# A nanobody against phosphoenolpyruvate–glycerone phosphotransferase

Our target is phosphoenolpyruvate–glycerone phosphotransferase from Caldanaerobius.

Target sequence: MVNIVLVSHSKKMAEGLQDLLYDMVKDSVRVVAVGGLEGDSLGTDAGRILNAIEEVYTDDGVVVITDLGSAVVSAQMAINMIEDEKKRNNVRIADCPFLEGAVAAVLEASIRGKIEDVLNAAQQARDYGKIV

Starting nanobody, numbered sequentially along the chain: EVQLVESGGGQVETGGSLRLSCQASGSLSDFQALAWFRQRPGKEREFVATIEDFEGIITYGSSVKGRFTISRDNAKSTVYLQMNSLKPEDTAVYYCYAVGINYESWGQGTQVTVSS

Every structure here, and every gain or loss of stability, is a computational estimate rather than a measurement.

## The CDR loops and the helix carrying target Met77

We begin with the starting nanobody as our template and put arginine in place of Ala35, lysine in place of Glu52 and histidine in place of Ile101. This mutant is predicted to destabilize the complex, and it has no reliable pose. In the template, Ala35 rests against target Met77 and Ile101 against target Gly69, while Glu52 hydrogen-bonds to target Ser74 and the backbone of Ala46. Lysine might seem a better neighbor for the target's nearby Asp45, but it cannot accept hydrogen bonds. Arginine may also crowd the methionine.

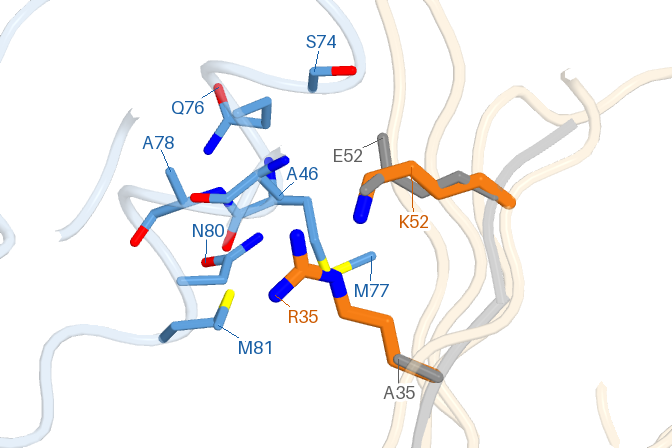
Lysine in place of Glu52 and arginine in place of Ala35, overlaid on the template's pose near target Ala46, Ser74 and Met77, with old side chains gray, new ones orange and target residues blue. In every panel, a dashed line is a polar contact in that particular model; a bond that most other predictions lack is treated as absent in the text.

Now take valine in place of Ile57 and glutamine in place of Tyr97. The pair is predicted to stabilize the complex, and becomes our template. In CDR2, valine keeps the contact with target Leu37 and adds Asp45. In CDR3, glutamine largely gives up tyrosine's packing on target Met77 and its hydrogen bond to Asn80. Meanwhile the nanobody's Glu55, Thr59 and Val99 gain contacts with target Leu37, Met81 and Gln76, respectively. Smaller side chains may let the surfaces settle together differently.

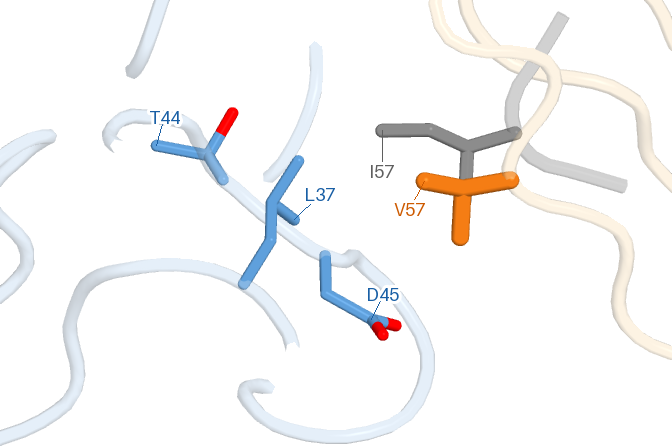
Valine in place of Ile57, with target Leu37, Thr44 and Asp45.

With glycine in place of Ala33, aspartate in place of Phe54 and asparagine in place of Glu55, the prediction is a stabilized complex, so we carry all three forward. Glycine, in CDR1, only grazes target Val73 and Met77, where alanine lay against the methionine. The nanobody's Ala35 also loses Met77, while its Glu52 picks it up. Position 54 has no lasting contact either way, and Asn55 stays on target Leu37. Removing the methyl group at 33 may reseat the target helix, but we cannot separate the contributions.

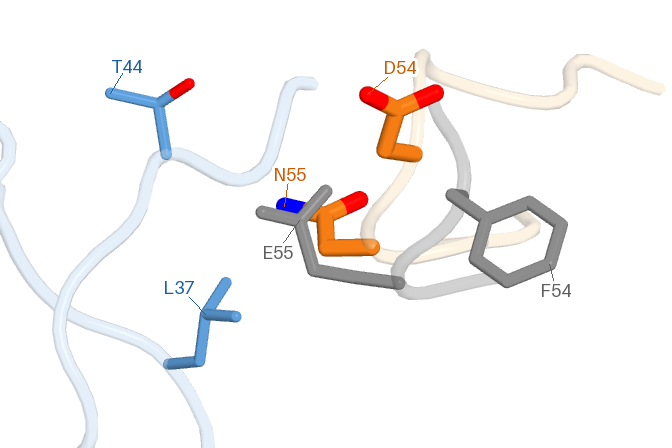
Asparagine in place of Glu55 and aspartate in place of Phe54, with target Leu37 and Thr44.

Next come serine in place of Gly33 and tyrosine in place of Ile51. They are predicted to destabilize the complex severely, leaving no dependable pose. Both original residues lie at the fringe of target Met77, so there is little direct contact to lose. Added bulk could obstruct the helix, or the large tyrosine could disturb the nanobody's own packing at the base of CDR2.

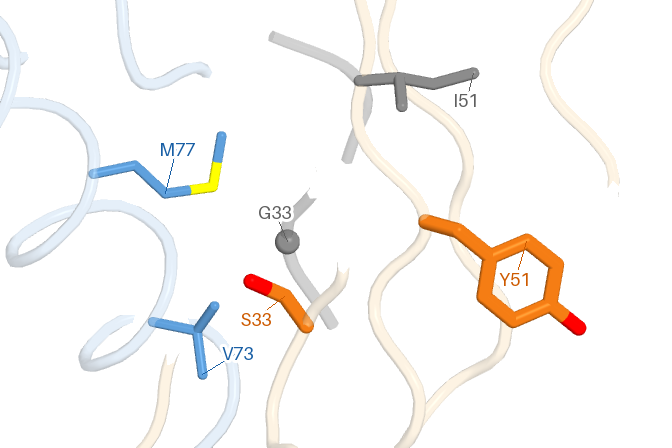
Serine in place of Gly33 and tyrosine in place of Ile51, with target Val73 and Met77.

What about valine in place of Gly33, valine in place of Leu34 and tyrosine in place of Glu104? Here the prediction is strong destabilization, with the binding mode unresolved. Gly33 and Leu34 only skim the target helix, where a branched side chain at 33 may not fit. Tyrosine also removes the CDR3 carboxylate that hydrogen-bonds to target Asn80 in the template.

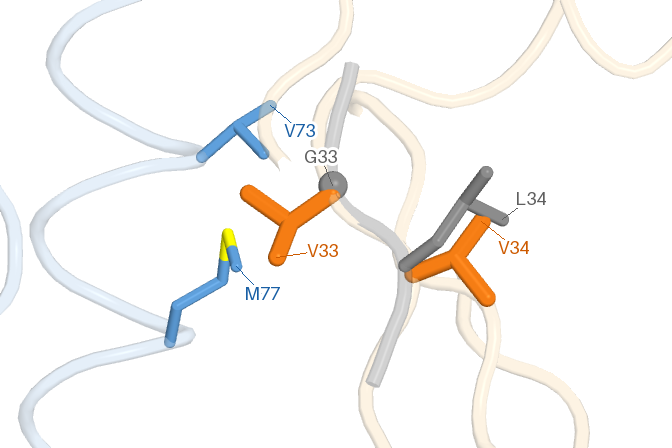
Valine in place of both Gly33 and Leu34, overlaid on the template's pose beside target Val73 and Met77.

## The target's Leu37–Asp45 loop and the CDR3 contacts

Consider histidine in place of Leu34, arginine in place of Asn55 and arginine in place of Gly100. Together they are predicted to stabilize the complex, and this mutant takes over as template. Arg55 stays against target Leu37 and adds a hydrogen bond to the backbone of Leu42. That suits arginine, which has a long stem for packing and a tip that donates hydrogen bonds. His34 and Arg100 merely brush target Met77 and Val73, as their predecessors did, and the nanobody's Gln97 loses a hydrogen bond to target Asn80. The new loop contact is a plausible contributor, though it is not tested alone.

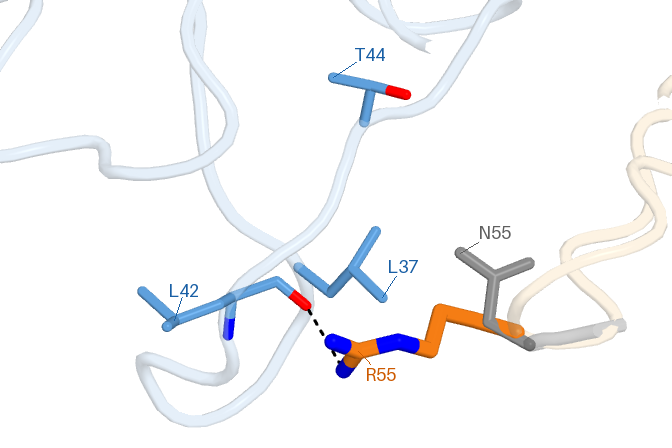
Arginine in place of Asn55, with target Leu37, Leu42 and Thr44.

Putting asparagine in place of Arg55, valine in place of Ile101 and glutamine in place of Glu104 is predicted to destabilize the complex. Asparagine still meets target Leu37, but its backbone partner is Thr44 instead of Leu42. The shorter valine only just reaches target Gly69 and Val73. Gln104 preserves the hydrogen bond to target Asn80, though without the charge.

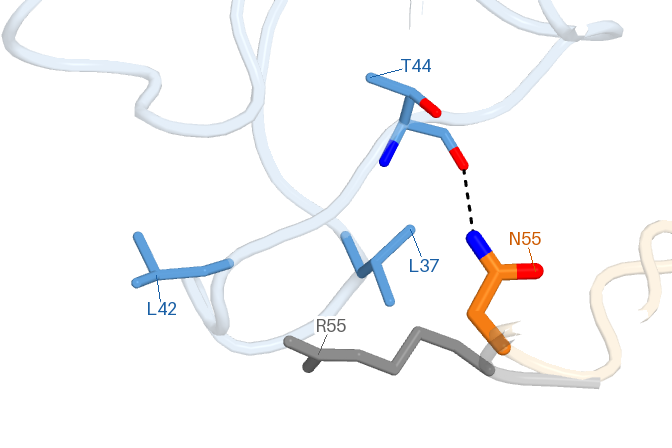
Asparagine in place of Arg55, with target Leu37, Leu42 and Thr44.

The next mutant has asparagine in place of Gly33, threonine in place of Val99 and lysine in place of Arg100. It is predicted to destabilize the complex sharply, and no trustworthy pose emerges. The template's Val99 lies against target Val73 and Met77. Threonine has nearly the same shape but brings a hydroxyl to that greasy patch, and asparagine adds polar bulk beside it. Lysine retains the charge at a position with little contact, so it seems the least likely cause.

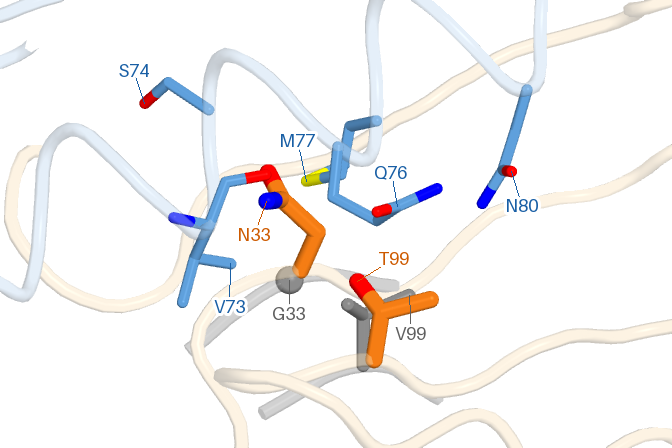
Threonine in place of Val99 and asparagine in place of Gly33, overlaid on the template's pose near target Val73, Met77 and Asn80.

Suppose we use just asparagine in place of Arg55 and glutamine in place of Glu104. The complex is predicted to be destabilized, so the earlier loss with this pair did not require valine at 101. Asn55 again bonds to the backbone of target Thr44, and this time it loses Leu37 as well as Leu42. Gln104 still reaches target Asn80. Either replacement could be responsible, and both remove a charge.

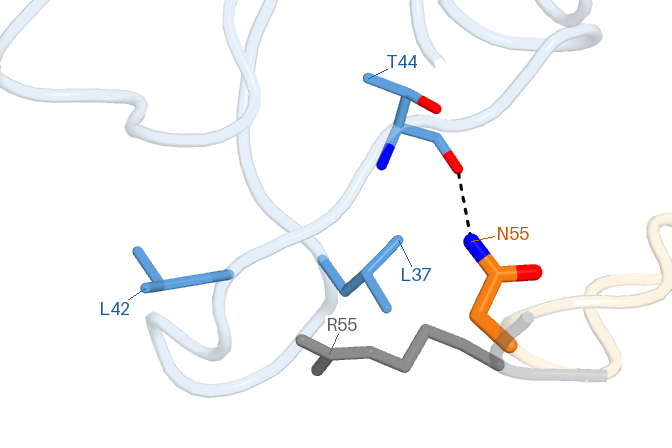
Asparagine in place of Arg55, beside the target loop bearing Leu37, Leu42 and Thr44.

Now we try threonine in place of Glu52, phenylalanine in place of Val99 and leucine in place of Arg100. A large destabilization is predicted, and the nanobody cannot be placed with confidence. Threonine is probably too short to bridge target Ala46 and Ser74 as glutamate does. Phenylalanine keeps position 99 hydrophobic, but its ring may be too big for the space against target Val73 and Met77.

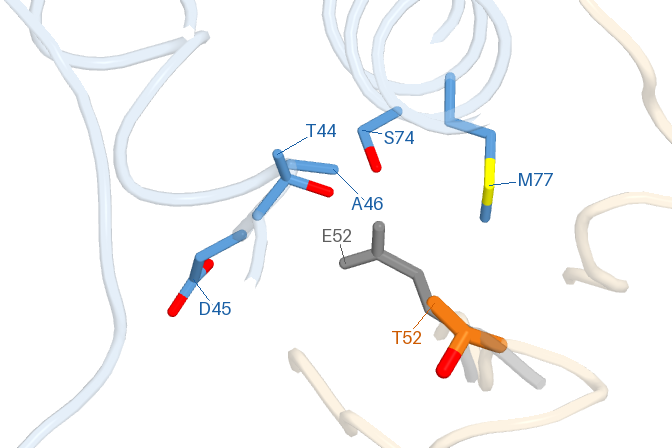
Threonine in place of Glu52, overlaid on the template's pose near target Asp45, Ala46, Ser74 and Met77.

Leucine in place of His34, paired with glutamine in place of Glu104, is predicted to destabilize the complex. The contacts do not explain this: position 34 still skims target Met77, and position 104 still hydrogen-bonds to target Asn80. Gln104 is common to this mutant and the two that restore Asn55, so the glutamate's charge may matter, but that replacement never appears alone.

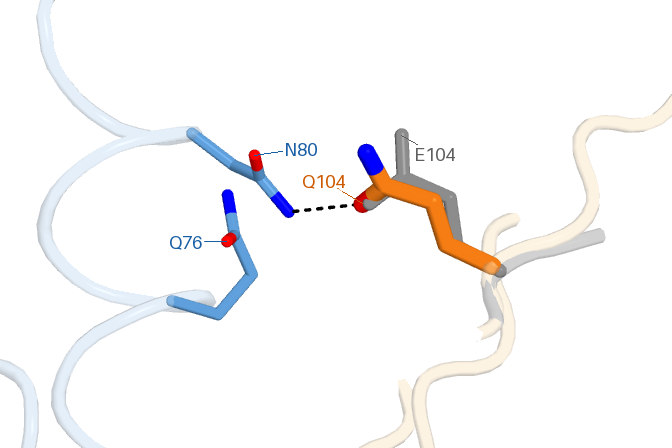
Glutamine in place of Glu104, with target Gln76 and Asn80.

## Around target Ala46, Val73 and Asn80

Here we have leucine in place of Gln32, aspartate in place of Glu52 and aspartate in place of Arg55. The mutant is predicted to destabilize the complex greatly and yields no credible pose. Asp52 keeps the charge but is one carbon shorter, perhaps too short for target Ala46 and Ser74. Asp55 cannot donate arginine's hydrogen bond, and it adds acid near a target loop that already carries Asp45. Leucine changes the CDR1 residue resting on target Val73, with an effect we cannot distinguish.

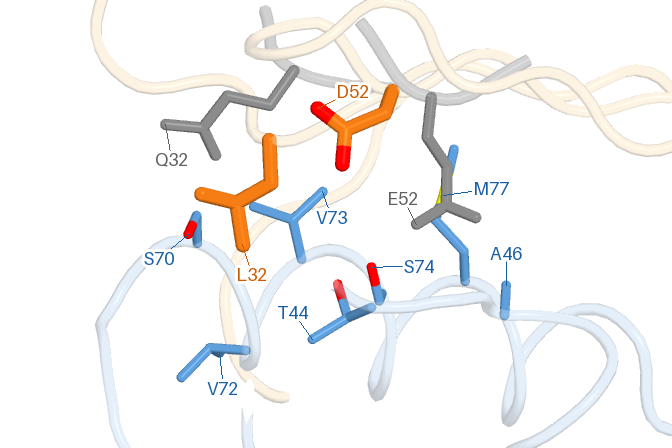
Aspartate in place of Glu52 and leucine in place of Gln32, with target Ala46, Ser70, Val73 and Ser74.

For asparagine in place of Thr59, leucine in place of Ile101 and lysine in place of Glu104, the predicted destabilization is large. Position 59 trades packing on target Met81 for a hydrogen bond to Asp45. Position 101 shifts from target Gly69 to Val72, and Lys104 loses the hydrogen bond to target Asn80, hardly touching it. The new contacts apparently fail to make up for the old ones.

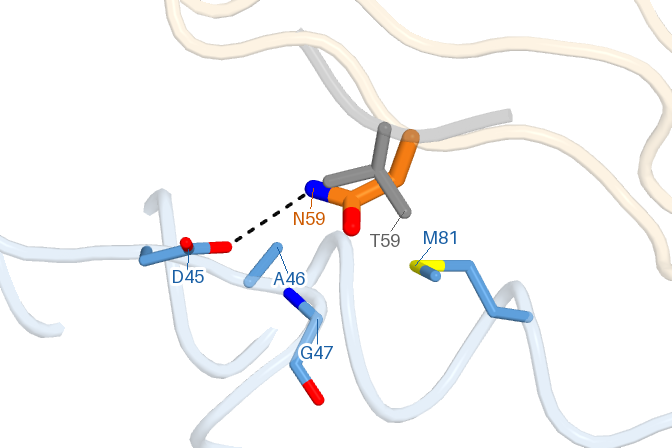
Asparagine in place of Thr59, with target Asp45, Ala46, Gly47 and Met81.

Then we combine threonine in place of Ile58 with glutamine in place of Glu104. This is predicted to destabilize the complex heavily, and the pose becomes uncertain. Ile58 has no persistent target contact, and Gln104 keeps its hydrogen bond in the other mutants that carry it, so contacts offer little explanation. Ile58 may support CDR2, sitting as it does between the nanobody's contact residues Val57 and Thr59.

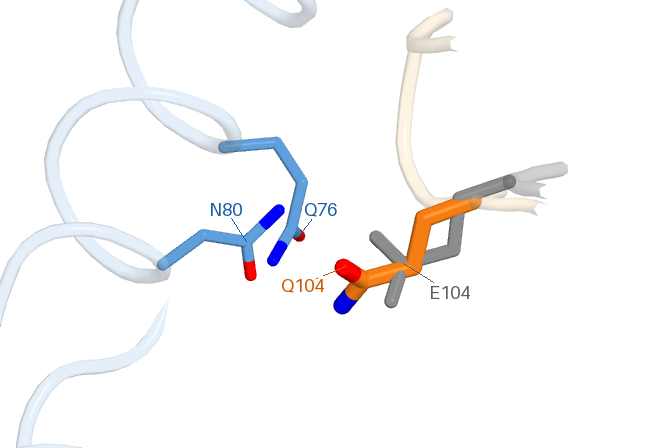
Glutamine in place of Glu104, overlaid on the template's pose beside target Gln76 and Asn80.

Take leucine in place of Gln32, leucine in place of His34 and valine in place of Ile101. The complex is predicted to be strongly destabilized. Leu32 keeps target Val73 and even adds Ser70, while Leu34 stays at the edge of target Met77. Val101 again draws back from target Gly69. That retreat may contribute, since a glycine surface needs its partner to reach in, but the contacts hardly account for so large a loss.

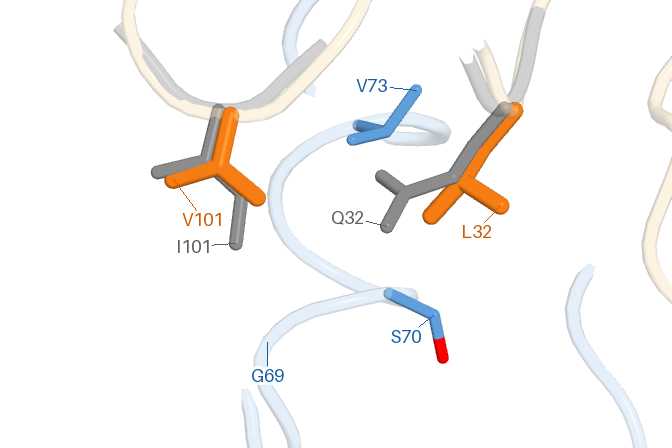
Leucine in place of Gln32 and valine in place of Ile101, with target Gly69, Ser70 and Val73.

With isoleucine in place of His34, glycine in place of Glu52 and glycine in place of Arg55, we get a steep predicted destabilization and no settled pose. His34 offers little contact to lose. The glycines, however, remove the side chains that hydrogen-bond to target Leu42, Ala46 and Ser74 and lie against Leu37 and Met77. They may also make CDR2 more flexible.

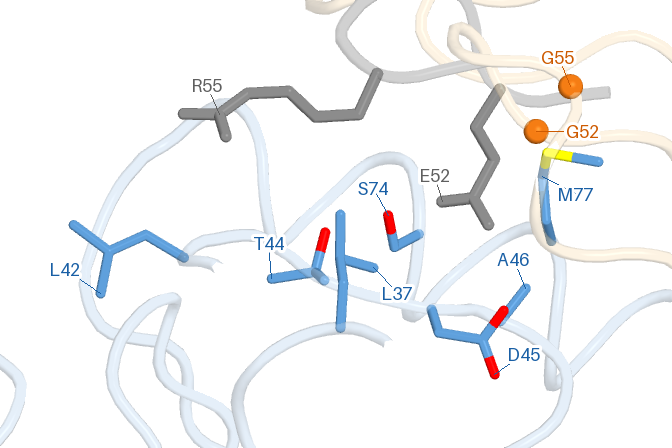
Glycine in place of both Glu52 and Arg55, with target Leu37, Leu42, Ala46, Ser74 and Met77.

Another mutant carries arginine in place of His34, threonine in place of Glu52 and proline in place of Glu104. It is predicted to destabilize the complex drastically, without a convincing pose. Threonine probably falls short of glutamate's partners, proline's side chain cannot hydrogen-bond to target Asn80, and arginine may be hard to accommodate at the base of CDR1.

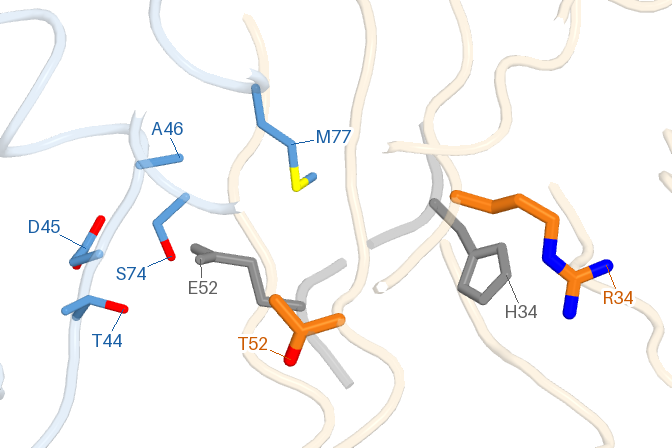
Threonine in place of Glu52 and arginine in place of His34, overlaid on the template's pose near target Ala46, Ser74 and Met77.

## The interface as a whole

The best design is the template we have held since Arg55 came in. It differs from the start by Gly33, His34, Asp54, Arg55, Val57, Gln97 and Arg100. It is predicted to form a far more stable complex, and its interface is modelled with confidence.

Final nanobody: EVQLVESGGGQVETGGSLRLSCQASGSLSDFQGHAWFRQRPGKEREFVATIEDDRGVITYGSSVKGRFTISRDNAKSTVYLQMNSLKPEDTAVYYCQAVRINYESWGQGTQVTVSS

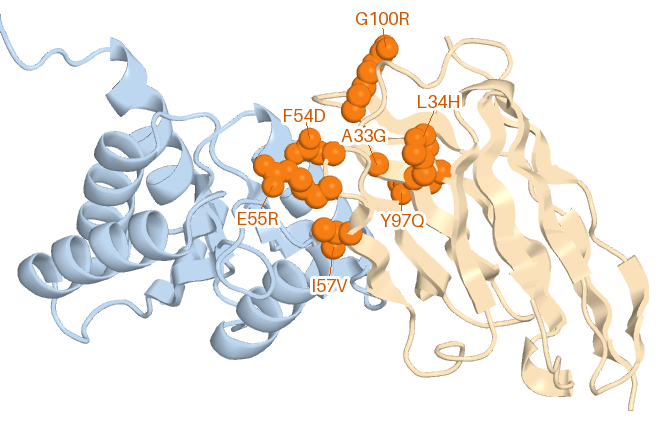
The final complex, with the target pale blue, the nanobody pale orange and side chains that differ from the start as orange spheres.

So what does this target want? The replacements all came in groups, so our conclusions about single positions are inferences.

Along the target helix, the predictions favor close packing. The nanobody's Val99 covers target Val73 and Met77, and its Gln32 also meets Val73. Ile101 reaches target Gly69, Thr50 lies on target Met77 and Met81, and Thr59 joins it on Met81. The framework's Phe37 and Phe47 rest on target Asn80 and Met81, respectively.

For polar contacts, they favor long side chains: glutamate at 52 for target Ala46 and Ser74, arginine at 55 for the Leu42 backbone, and glutamate at 104 for Asn80. Arg55 and a compact Val57 also cover target Leu37. Every mutant replacing Glu52 loses a reliable pose, even though that glutamate sits near a like charge, target Asp45.

The predictions argue against anything larger than alanine at 33, polar or bulky replacements at 99, shortening 52, 55 or 101, and removing the acid at 104. They also suggest caution at 34, 51 and 58, where having little contact with the target is no guarantee that a residue is free to change.